Biochemist: Here are the two sequences.

The target: MNIRIDPARITSGADAIASRAADMAVRRLAIERSVDSLLTGWRGDAAAAFEAQWQEWRADADRVIDGLAASTDALRCARDDLSSGDVSVGETQDRIRGRLG

The starting nanobody: QVQLVESGGGLVQAGGSLRLSCAASGSILSIYNMGWYRQAPGKQRELVAVISSGGYTIYADSVEGRSTISSDNAKNTVYLQLSSLKPEDTAVYYCNAFKYGSGGFGIGDDYWGQGTQVTVSS

Co-folded model of the target and the binder:
């Protein structure tokens, strides 16, 4: 059985992922401001170690957010290909995998 | 190119209210997070409120409970309602648009308006 993907469902899924990525970015901003406040006036080896761990966490969070954003781009690209009459299921799936991968 | 235009600033008595507006060129609120920052004379610019494109909001402690950030995607406009205004709220208020997830930490895609003055008299 072939399951046809409705472009409106693709749009809805991409929008949901984009919304969560945007929420994560704003939550990360809130955490960054709390960390900056904590580090104000805090000095020593413990503060330096904490700041290093925070920078590493920040980089990881940005990679996750970038990955989610790439997923939404891939989904929207696939939707646009289906809307244009380029309906090769294999070709569309390859584009989605390339964007996600 | 995104252009942001703030309005709604002015002189207000302590205890009063203002609604600031930020109109964006183009339909960007579904993609960009929008924020309000302020800068008092001699101080660094500080966050007041941010709304994500998904509707999640954060507020600075100094305005929590007396401010509301909201958006109208049809008008491509973000609002900051301030109430119970205090003289320490006197500042230039700036609208900001940013997004994460396309080249990292919002750098390069950050846009700022020119600011609107809010002055709260005691």
């Amino acid at each position: 059985m072939n399951i046809r993907i409705d472009p409106a469902r693709i749009t809805s899924g991409a929008d949901a992922i984009a919304s969560r990525a945007a929420d994560m970015a704003v939550r990360r901003l809130a955490i960054e401001r709390s960390v900056d406040s904590l580090l104000t006036g805090w000095r020593g080896d413990a503060a330096a170690a904490f700041e290093a761990q925070w920078q590493e966490w920040r980089a990881d969070a940005d990679r996750v957010i970038d990955g989610l954003a790439a997923s939404t781009d891939a989904l929207r690209c696939a939707r646009d290909d289906l809307s244009s009459g380029d309906v090769s299921v294999g070709e569309t799936q390859d584009r989605i995998r390339g964007r996600l991968g | 190119q995104v252009q942001l235009v703030e309005s709604g600033g002015g002189l207000v008595q302590a205890g009063g209210s203002l609604r600031l507006s930020c109109a964006a060129s183009g339909s960007i609120l579904s993609i960009y997070n929008m924020g309000w920052y302020r800068q008092a004379p001699g101080k660094q610019r500080e966050l007041v409120a941010v709304i994500s494109s998904g509707g999640y909001t954060i507020y600075a402690d100094s305005v929590e409970g007396r401010s509301t950030i909201s958006s109208d995607n049809a008008k491509n406009t973000v609002y900051l309602q301030l109430s119970s205004l205090k003289p320490e709220d006197t500042a230039v208020y700036y609208c900001n648009a940013f997004k994460y997830g396309s080249g990292g930490f919002g750098i390069g895609d950050d846009y700022w308006g020119q600011g609107t003055q809010v002055t709260v008299s005691s």

What is the target, and where does the nanobody sit?

Structural biologist: It is a WXG100 family type VII secretion target from an unclassified Nocardioides, possibly just one domain. The site covers two helical stretches, Ala18 to Arg33 and Asp62 to Arg76, where alanines, Val26, Leu29 and Ile65 offer nonpolar surface among charged residues. The nanobody meets it with all three CDR loops and framework Leu47. Numbering runs sequentially along each chain rather than by an antibody scheme. All the structures and binding effects we discuss are computed, not measured.

Biochemist: Each step makes a swap in the incumbent, the best nanobody so far. Start with Tyr100Ile in CDR3, where the tyrosine rests against the target's Ala25 and Ile65.

Structural biologist: The swap is predicted to impair binding, and the variant has no reliable placement. Isoleucine is hydrophobic too, but it may lack the reach and flat face needed to span the helices.

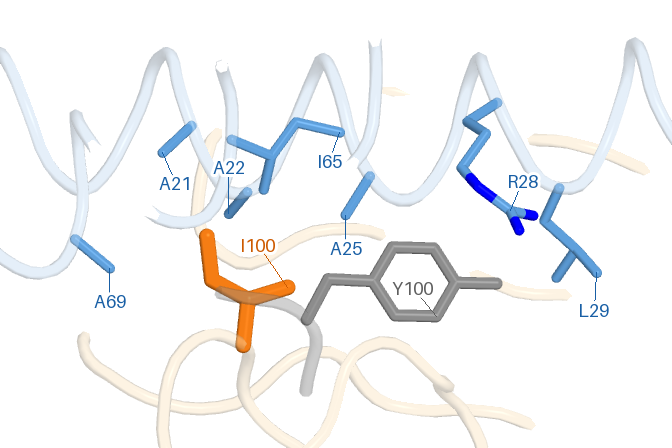
Tyr100Ile near target Ala25 and Ile65, with the old side chain gray, the new one orange and target residues blue. The close-ups each come from a single predicted structure, whose polar contacts are dashed; the discussion ignores those that don't recur across predictions.

Biochemist: What about Ser102Tyr? That CDR3 serine only grazes the target's Asp66.

Structural biologist: The predicted effect is positive, and this becomes the incumbent. The tyrosine merely brushes target Arg28 and Leu29, so its own contacts hardly explain the gain. The nanobody's Tyr100 now lies against target Ala21, Ala22, Ile65 and Ala69, suggesting that the loop settles differently.

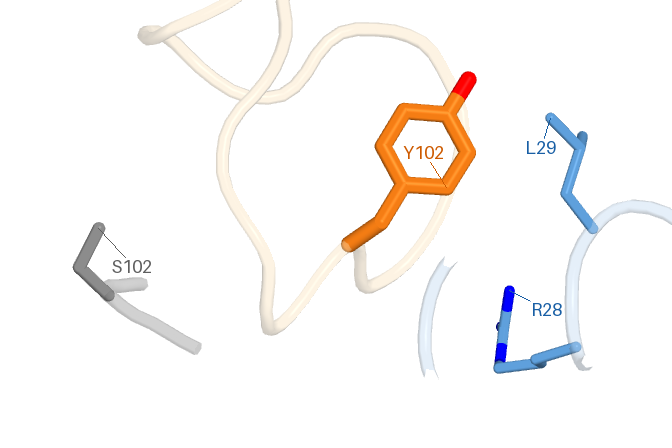
Ser102Tyr with target Arg28 and Leu29.

Biochemist: In CDR2, Ile58 presses on the target's Val26, Leu29 and Ala30. How does Ile58Pro fare?

Structural biologist: It is predicted to bind far more weakly, with no trustworthy pose. Proline probably covers less of that hydrophobic patch, and its constrained backbone may distort the strand carrying it.

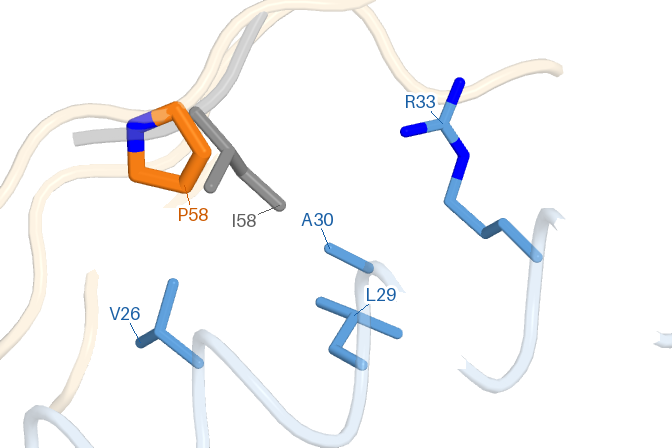
Ile58Pro with target Val26, Leu29, Ala30 and Arg33.

Biochemist: Nearby, Tyr56 lies across the target's Asp23, Val26 and Arg27. What does Tyr56Val do?

Structural biologist: The predicted effect is negative, and the docking becomes uncertain. A ring can cover both Val26 and the long side chain of Arg27, while valine is probably too short.

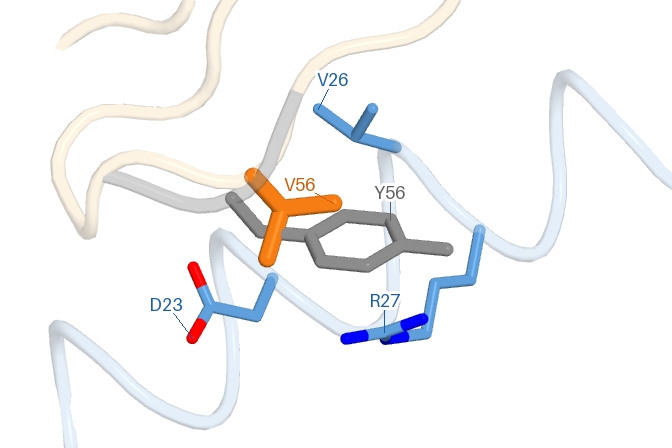
Tyr56Val with target Asp23, Val26 and Arg27.

Biochemist: Take Tyr100Trp, with the tyrosine now against target Ala21, Ala22, Ile65 and Ala69.

Structural biologist: On this incumbent, it is predicted to impair binding. No dependable pose emerges, so the cause is unclear. Perhaps the larger ring does not fit the way the nanobody currently sits.

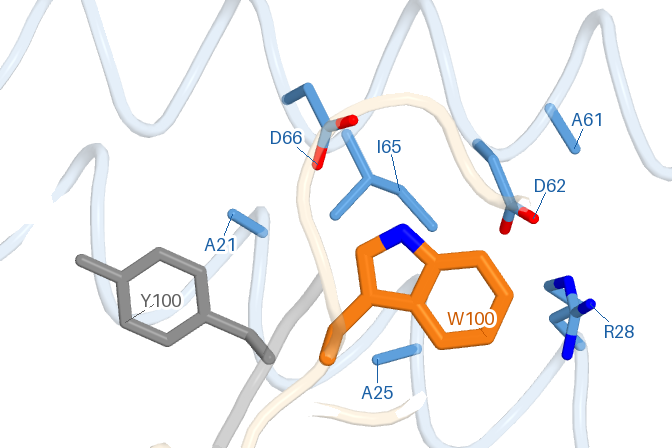
Tyr100Trp with target Ala25, Asp62, Ile65 and Asp66.

Biochemist: And Tyr100His, against those same target alanines and Ile65?

Structural biologist: That variant is predicted to bind more weakly. The histidine makes only glancing contact with target Ala25, Ile65 and Asp66. Its smaller, more polar ring seems a poorer cover for this largely nonpolar surface.

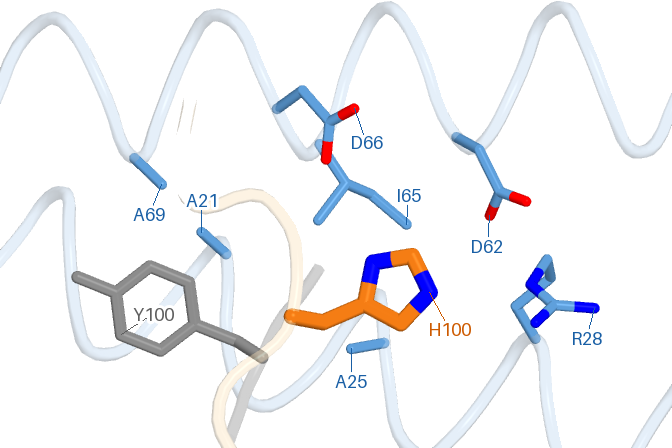
Tyr100His with target Ala25, Ile65 and Asp66.

Biochemist: What happens with Tyr56Pro, replacing the ring over target Asp23, Val26 and Arg27?

Structural biologist: It is predicted to impair binding severely, and the complex has no clear arrangement. Proline gives up the aromatic face and restricts the backbone, which may also bend CDR2 out of shape.

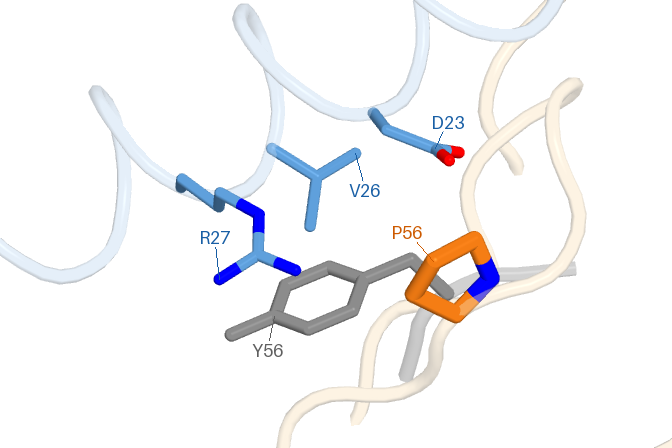
Tyr56Pro with target Asp23, Val26 and Arg27.

Biochemist: Gly54, also in CDR2, skims the target's Ser19, Ala22 and Asp23. What about Gly54Lys?

Structural biologist: The predicted effect is strongly negative, with no convincing pose. Lysine could in principle pair with Asp23, but there may be no room so close to the helix. The turn may also need a backbone shape that glycine adopts most easily.

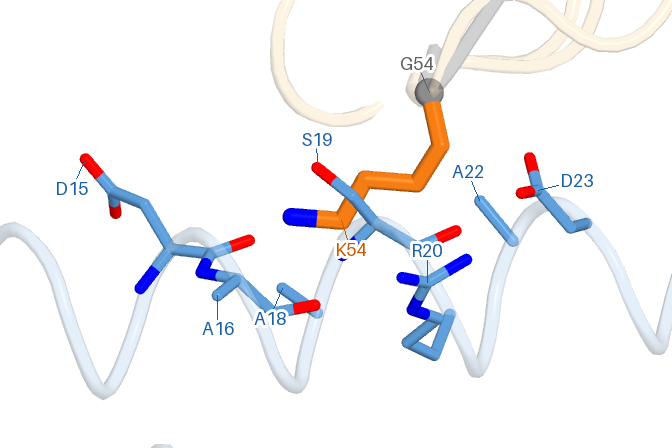
Gly54Lys with target Ser19, Ala22 and Asp23.

Biochemist: Tyr56Asn puts an amide where the ring meets target Asp23, Val26 and Arg27. How does that go?

Structural biologist: The nanobody is predicted to bind much more weakly and cannot be placed with confidence. Asparagine can form hydrogen bonds, but it probably leaves Val26 poorly covered.

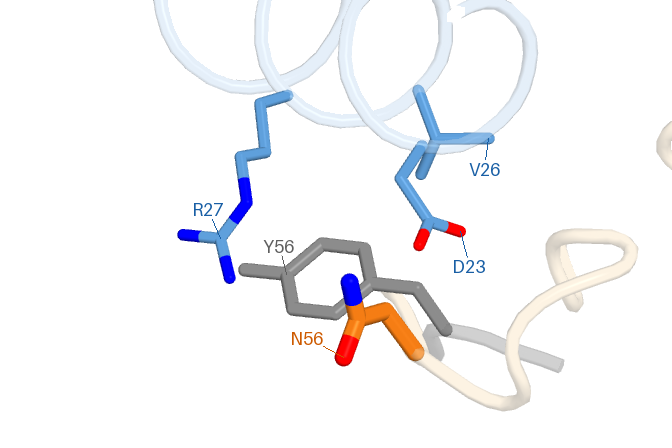
Tyr56Asn with target Asp23, Val26 and Arg27.

Biochemist: And Tyr56Trp, where the tyrosine covers those same target residues?

Structural biologist: That is predicted to impair binding greatly, again without a settled pose. Being aromatic is apparently not enough, and the fused rings may be too wide for the space between Asp23 and Arg27.

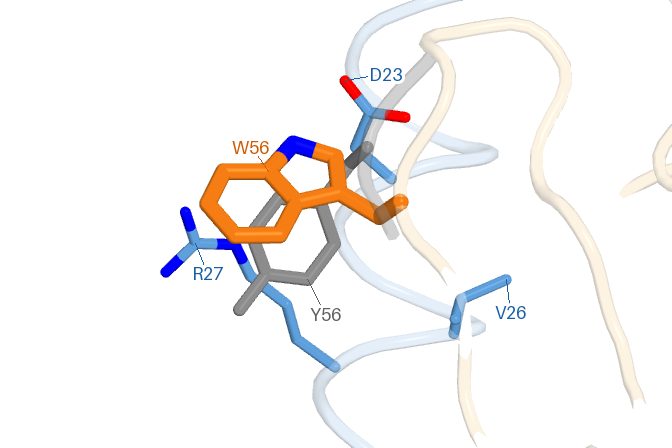
Tyr56Trp with target Asp23, Val26 and Arg27.

Biochemist: Back in CDR3, Tyr100 contacts the target's Ala21, Ala22, Ile65 and Ala69. What does Tyr100Lys give?

Structural biologist: A negative predicted effect and an uncertain placement. Acidic target residues lie nearby, but a flexible, charged chain is probably a poor substitute for a ring on nonpolar surface.

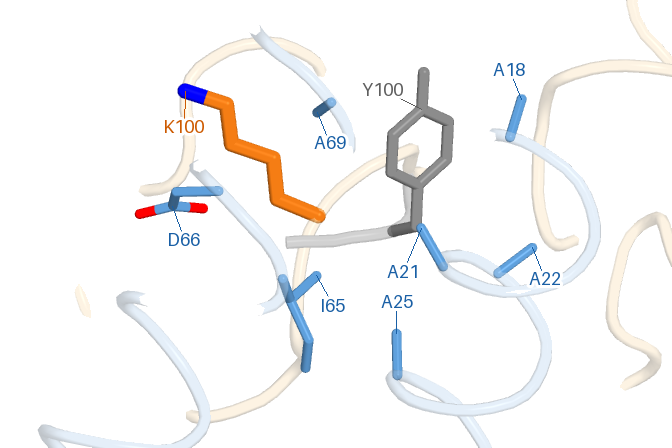
Tyr100Lys with target Ala21, Ala22, Ile65, Asp66 and Ala69.

Biochemist: Tyr100Gly takes the side chain off that patch of target alanines and Ile65 altogether. What then?

Structural biologist: The variant is predicted to bind more weakly, and its position is unresolved. It presumably loses the ring's packing and gains a floppier loop, which costs more to order on binding.

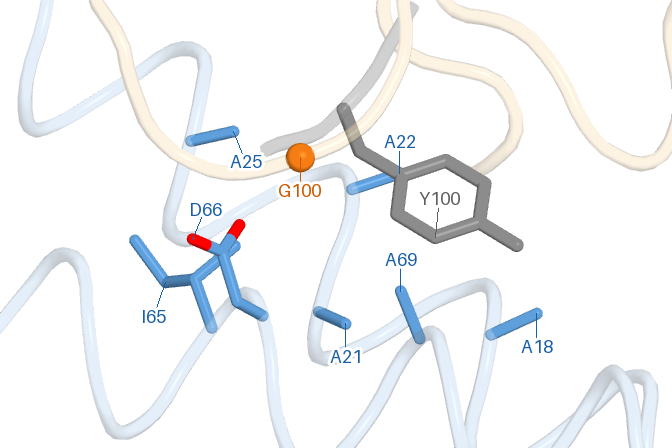
Tyr100Gly with target Ala21, Ala22, Ile65 and Ala69.

Biochemist: Gly103 in CDR3 has no lasting contact with the target. What is the result of Gly103Tyr?

Structural biologist: It is predicted to impair binding, with no reliable pose. Lost contacts cannot account for that. The loop may rely on glycine's flexibility or lack space for a ring.

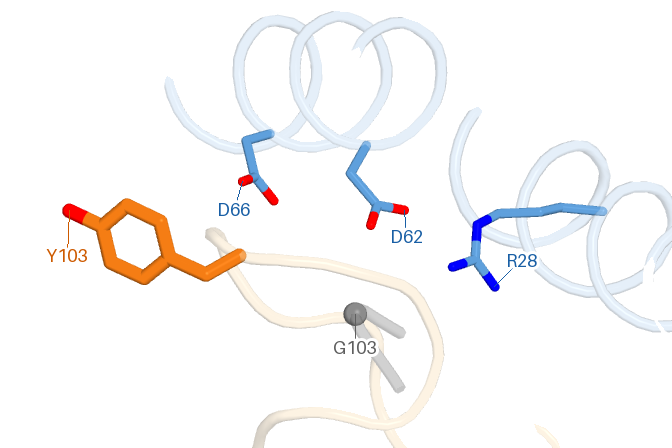
Gly103Tyr with target Arg28, Asp62 and Asp66.

Biochemist: Consider Ser52Asn. This CDR2 serine nestles against the target's Ala22 and Val26 and hydrogen-bonds to Asp23.

Structural biologist: The predicted effect is heavily negative, and no clear pose remains. Serine likely fits a tight spot with its hydroxyl at just the distance for Asp23. The longer amide may crowd the helix and miss that bond.

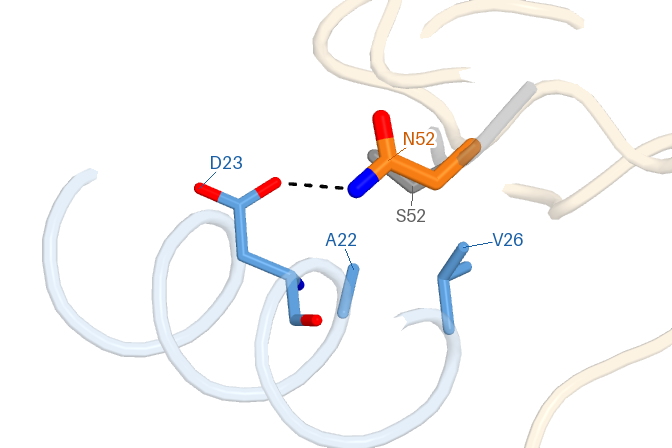
Ser52Asn with target Ala22, Asp23 and Val26.

Biochemist: What about Tyr56Gln, in place of the ring on target Asp23, Val26 and Arg27?

Structural biologist: It is predicted to bind far more weakly, with the docking in doubt. Glutamine reaches farther than asparagine, but it too lacks the broad nonpolar face that seems to matter here.

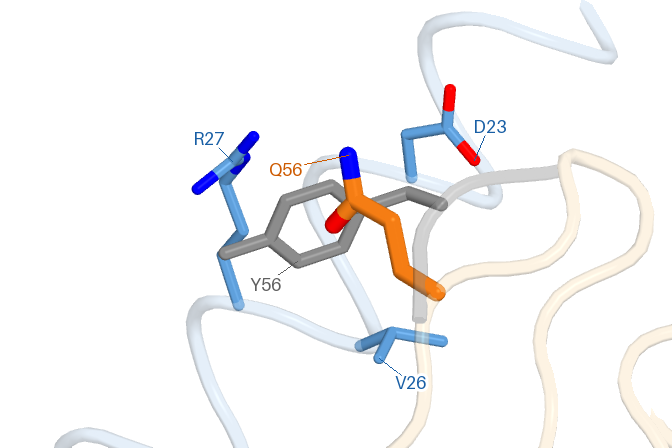
Tyr56Gln with target Asp23, Val26 and Arg27.

Biochemist: And Tyr56His, at the same contact with target Asp23, Val26 and Arg27?

Structural biologist: Histidine is predicted to impair binding sharply, leaving no credible placement. Its ring is flat, but perhaps too small and polar to lie well over Val26.

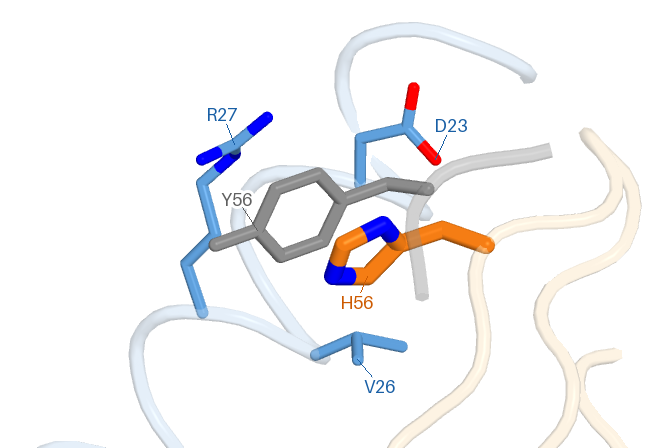
Tyr56His with target Asp23, Val26 and Arg27.

Biochemist: In CDR1, the nanobody's Asn33 now touches just the target's Val26. How does Asn33Tyr do?

Structural biologist: It is predicted to improve binding, so the incumbent now carries Asn33Tyr + Ser102Tyr. The new ring lies against target Ala25, Val26 and Leu29, and the pose shifts. The nanobody's Tyr32 gains contact with target Ala22, and its Val50 with target Leu29. Replacing a small amide with a ring on this hydrophobic stretch plausibly helps, both directly and by reseating the neighbors.

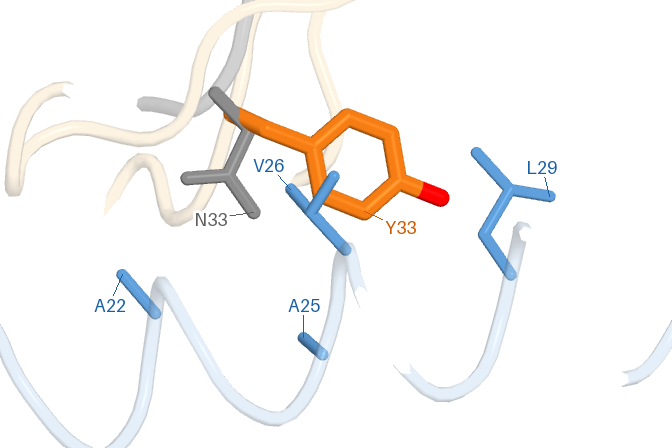
Asn33Tyr with target Ala22, Ala25, Val26 and Leu29.

Biochemist: Tyr56 still sits on target Asp23, Val26 and Arg27 after that shift. What does Tyr56Phe do?

Structural biologist: Predicted binding is essentially unchanged, and the incumbent keeps its tyrosine. Phenylalanine contacts the same target residues. That suggests the six-membered ring does the work and the hydroxyl adds little, although the other swaps here were made before the shift.

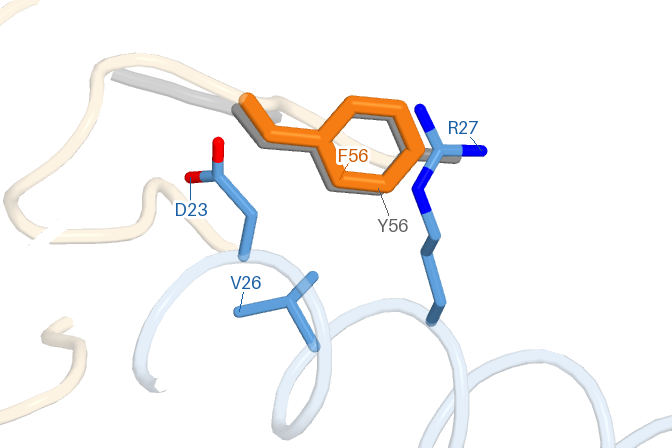
Tyr56Phe with target Asp23, Val26 and Arg27.

Biochemist: What about Tyr100Trp on this incumbent, where the tyrosine rests only on the target's Ala69?

Structural biologist: This time the variant is predicted to bind more tightly, and it becomes the incumbent. The tryptophan lies against target Ala25, Asp62, Ile65 and Asp66 and hydrogen-bonds to Asp66, as does the backbone of the nanobody's Gly103. Only Asn33Tyr separates this from the earlier tryptophan variant. The shifted pose probably lets the larger ring bridge the helices while offering its NH to the aspartate.

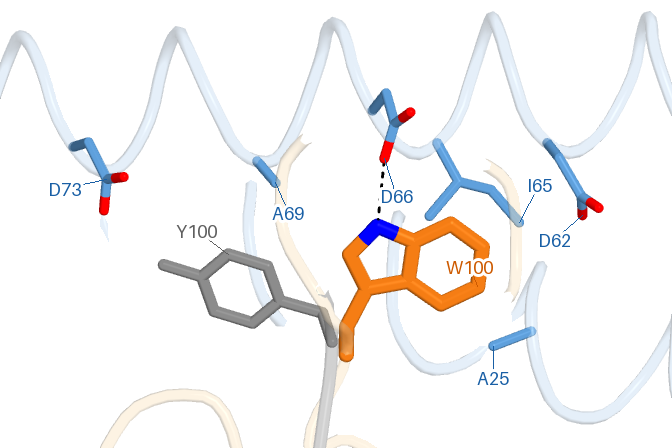
Tyr100Trp with target Ala25, Asp62, Ile65 and Asp66.

Biochemist: Which design comes out best overall?

Structural biologist: The one with Asn33Tyr + Tyr100Trp + Ser102Tyr. It is predicted to bind far more tightly than the start, though its modelled interface is only moderately certain.

Its sequence: QVQLVESGGGLVQAGGSLRLSCAASGSILSIYYMGWYRQAPGKQRELVAVISSGGYTIYADSVEGRSTISSDNAKNTVYLQLSSLKPEDTAVYYCNAFKWGYGGFGIGDDYWGQGTQVTVSS

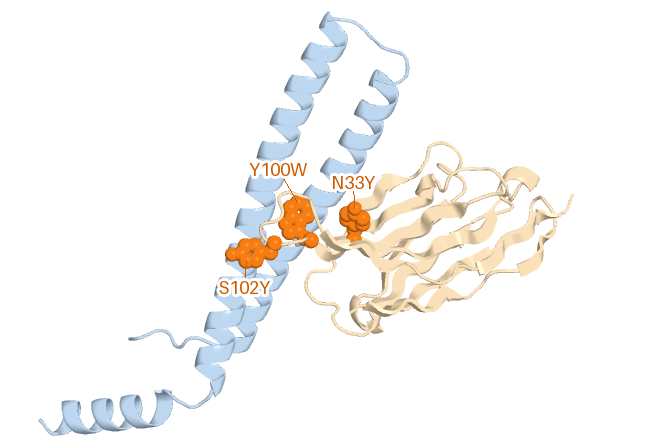
The whole final complex, with the target pale blue, the nanobody pale orange and the changed side chains as orange spheres.

Biochemist: So what does this target want from a binder?

Structural biologist: The predictions favor nonpolar cover centered on the target's Val26 and Leu29, supplied by the nanobody's Tyr33, Val50 and Ile58. At the edges, its Tyr32 meets target Ala21 and Ala22, and its Leu47 meets target Arg33. In CDR2 they favor a small serine at 52 to hydrogen-bond with target Asp23, glycine at 54, and tyrosine or phenylalanine at 56.

In CDR3 they favor a large aromatic at 100: tyrosine rather than tryptophan with Asn33, but tryptophan once Tyr33 is present. The nanobody's Tyr102 ends up on target Ala69 and Ala70, away from where it first lay. Target Asp66 accepts hydrogen bonds from Trp100 and the backbones of Gly103 and Phe105.

Biochemist: And what should a designer avoid?

Structural biologist: The predictions disfavor proline at 56 or 58, and the larger residues tried at 52, 54 and 103. They also disfavor valine, polar substitutes or tryptophan at 56, and smaller or charged side chains at 100. Those preferences can depend on the rest of the nanobody, so a rejected swap deserves another look when the pose moves.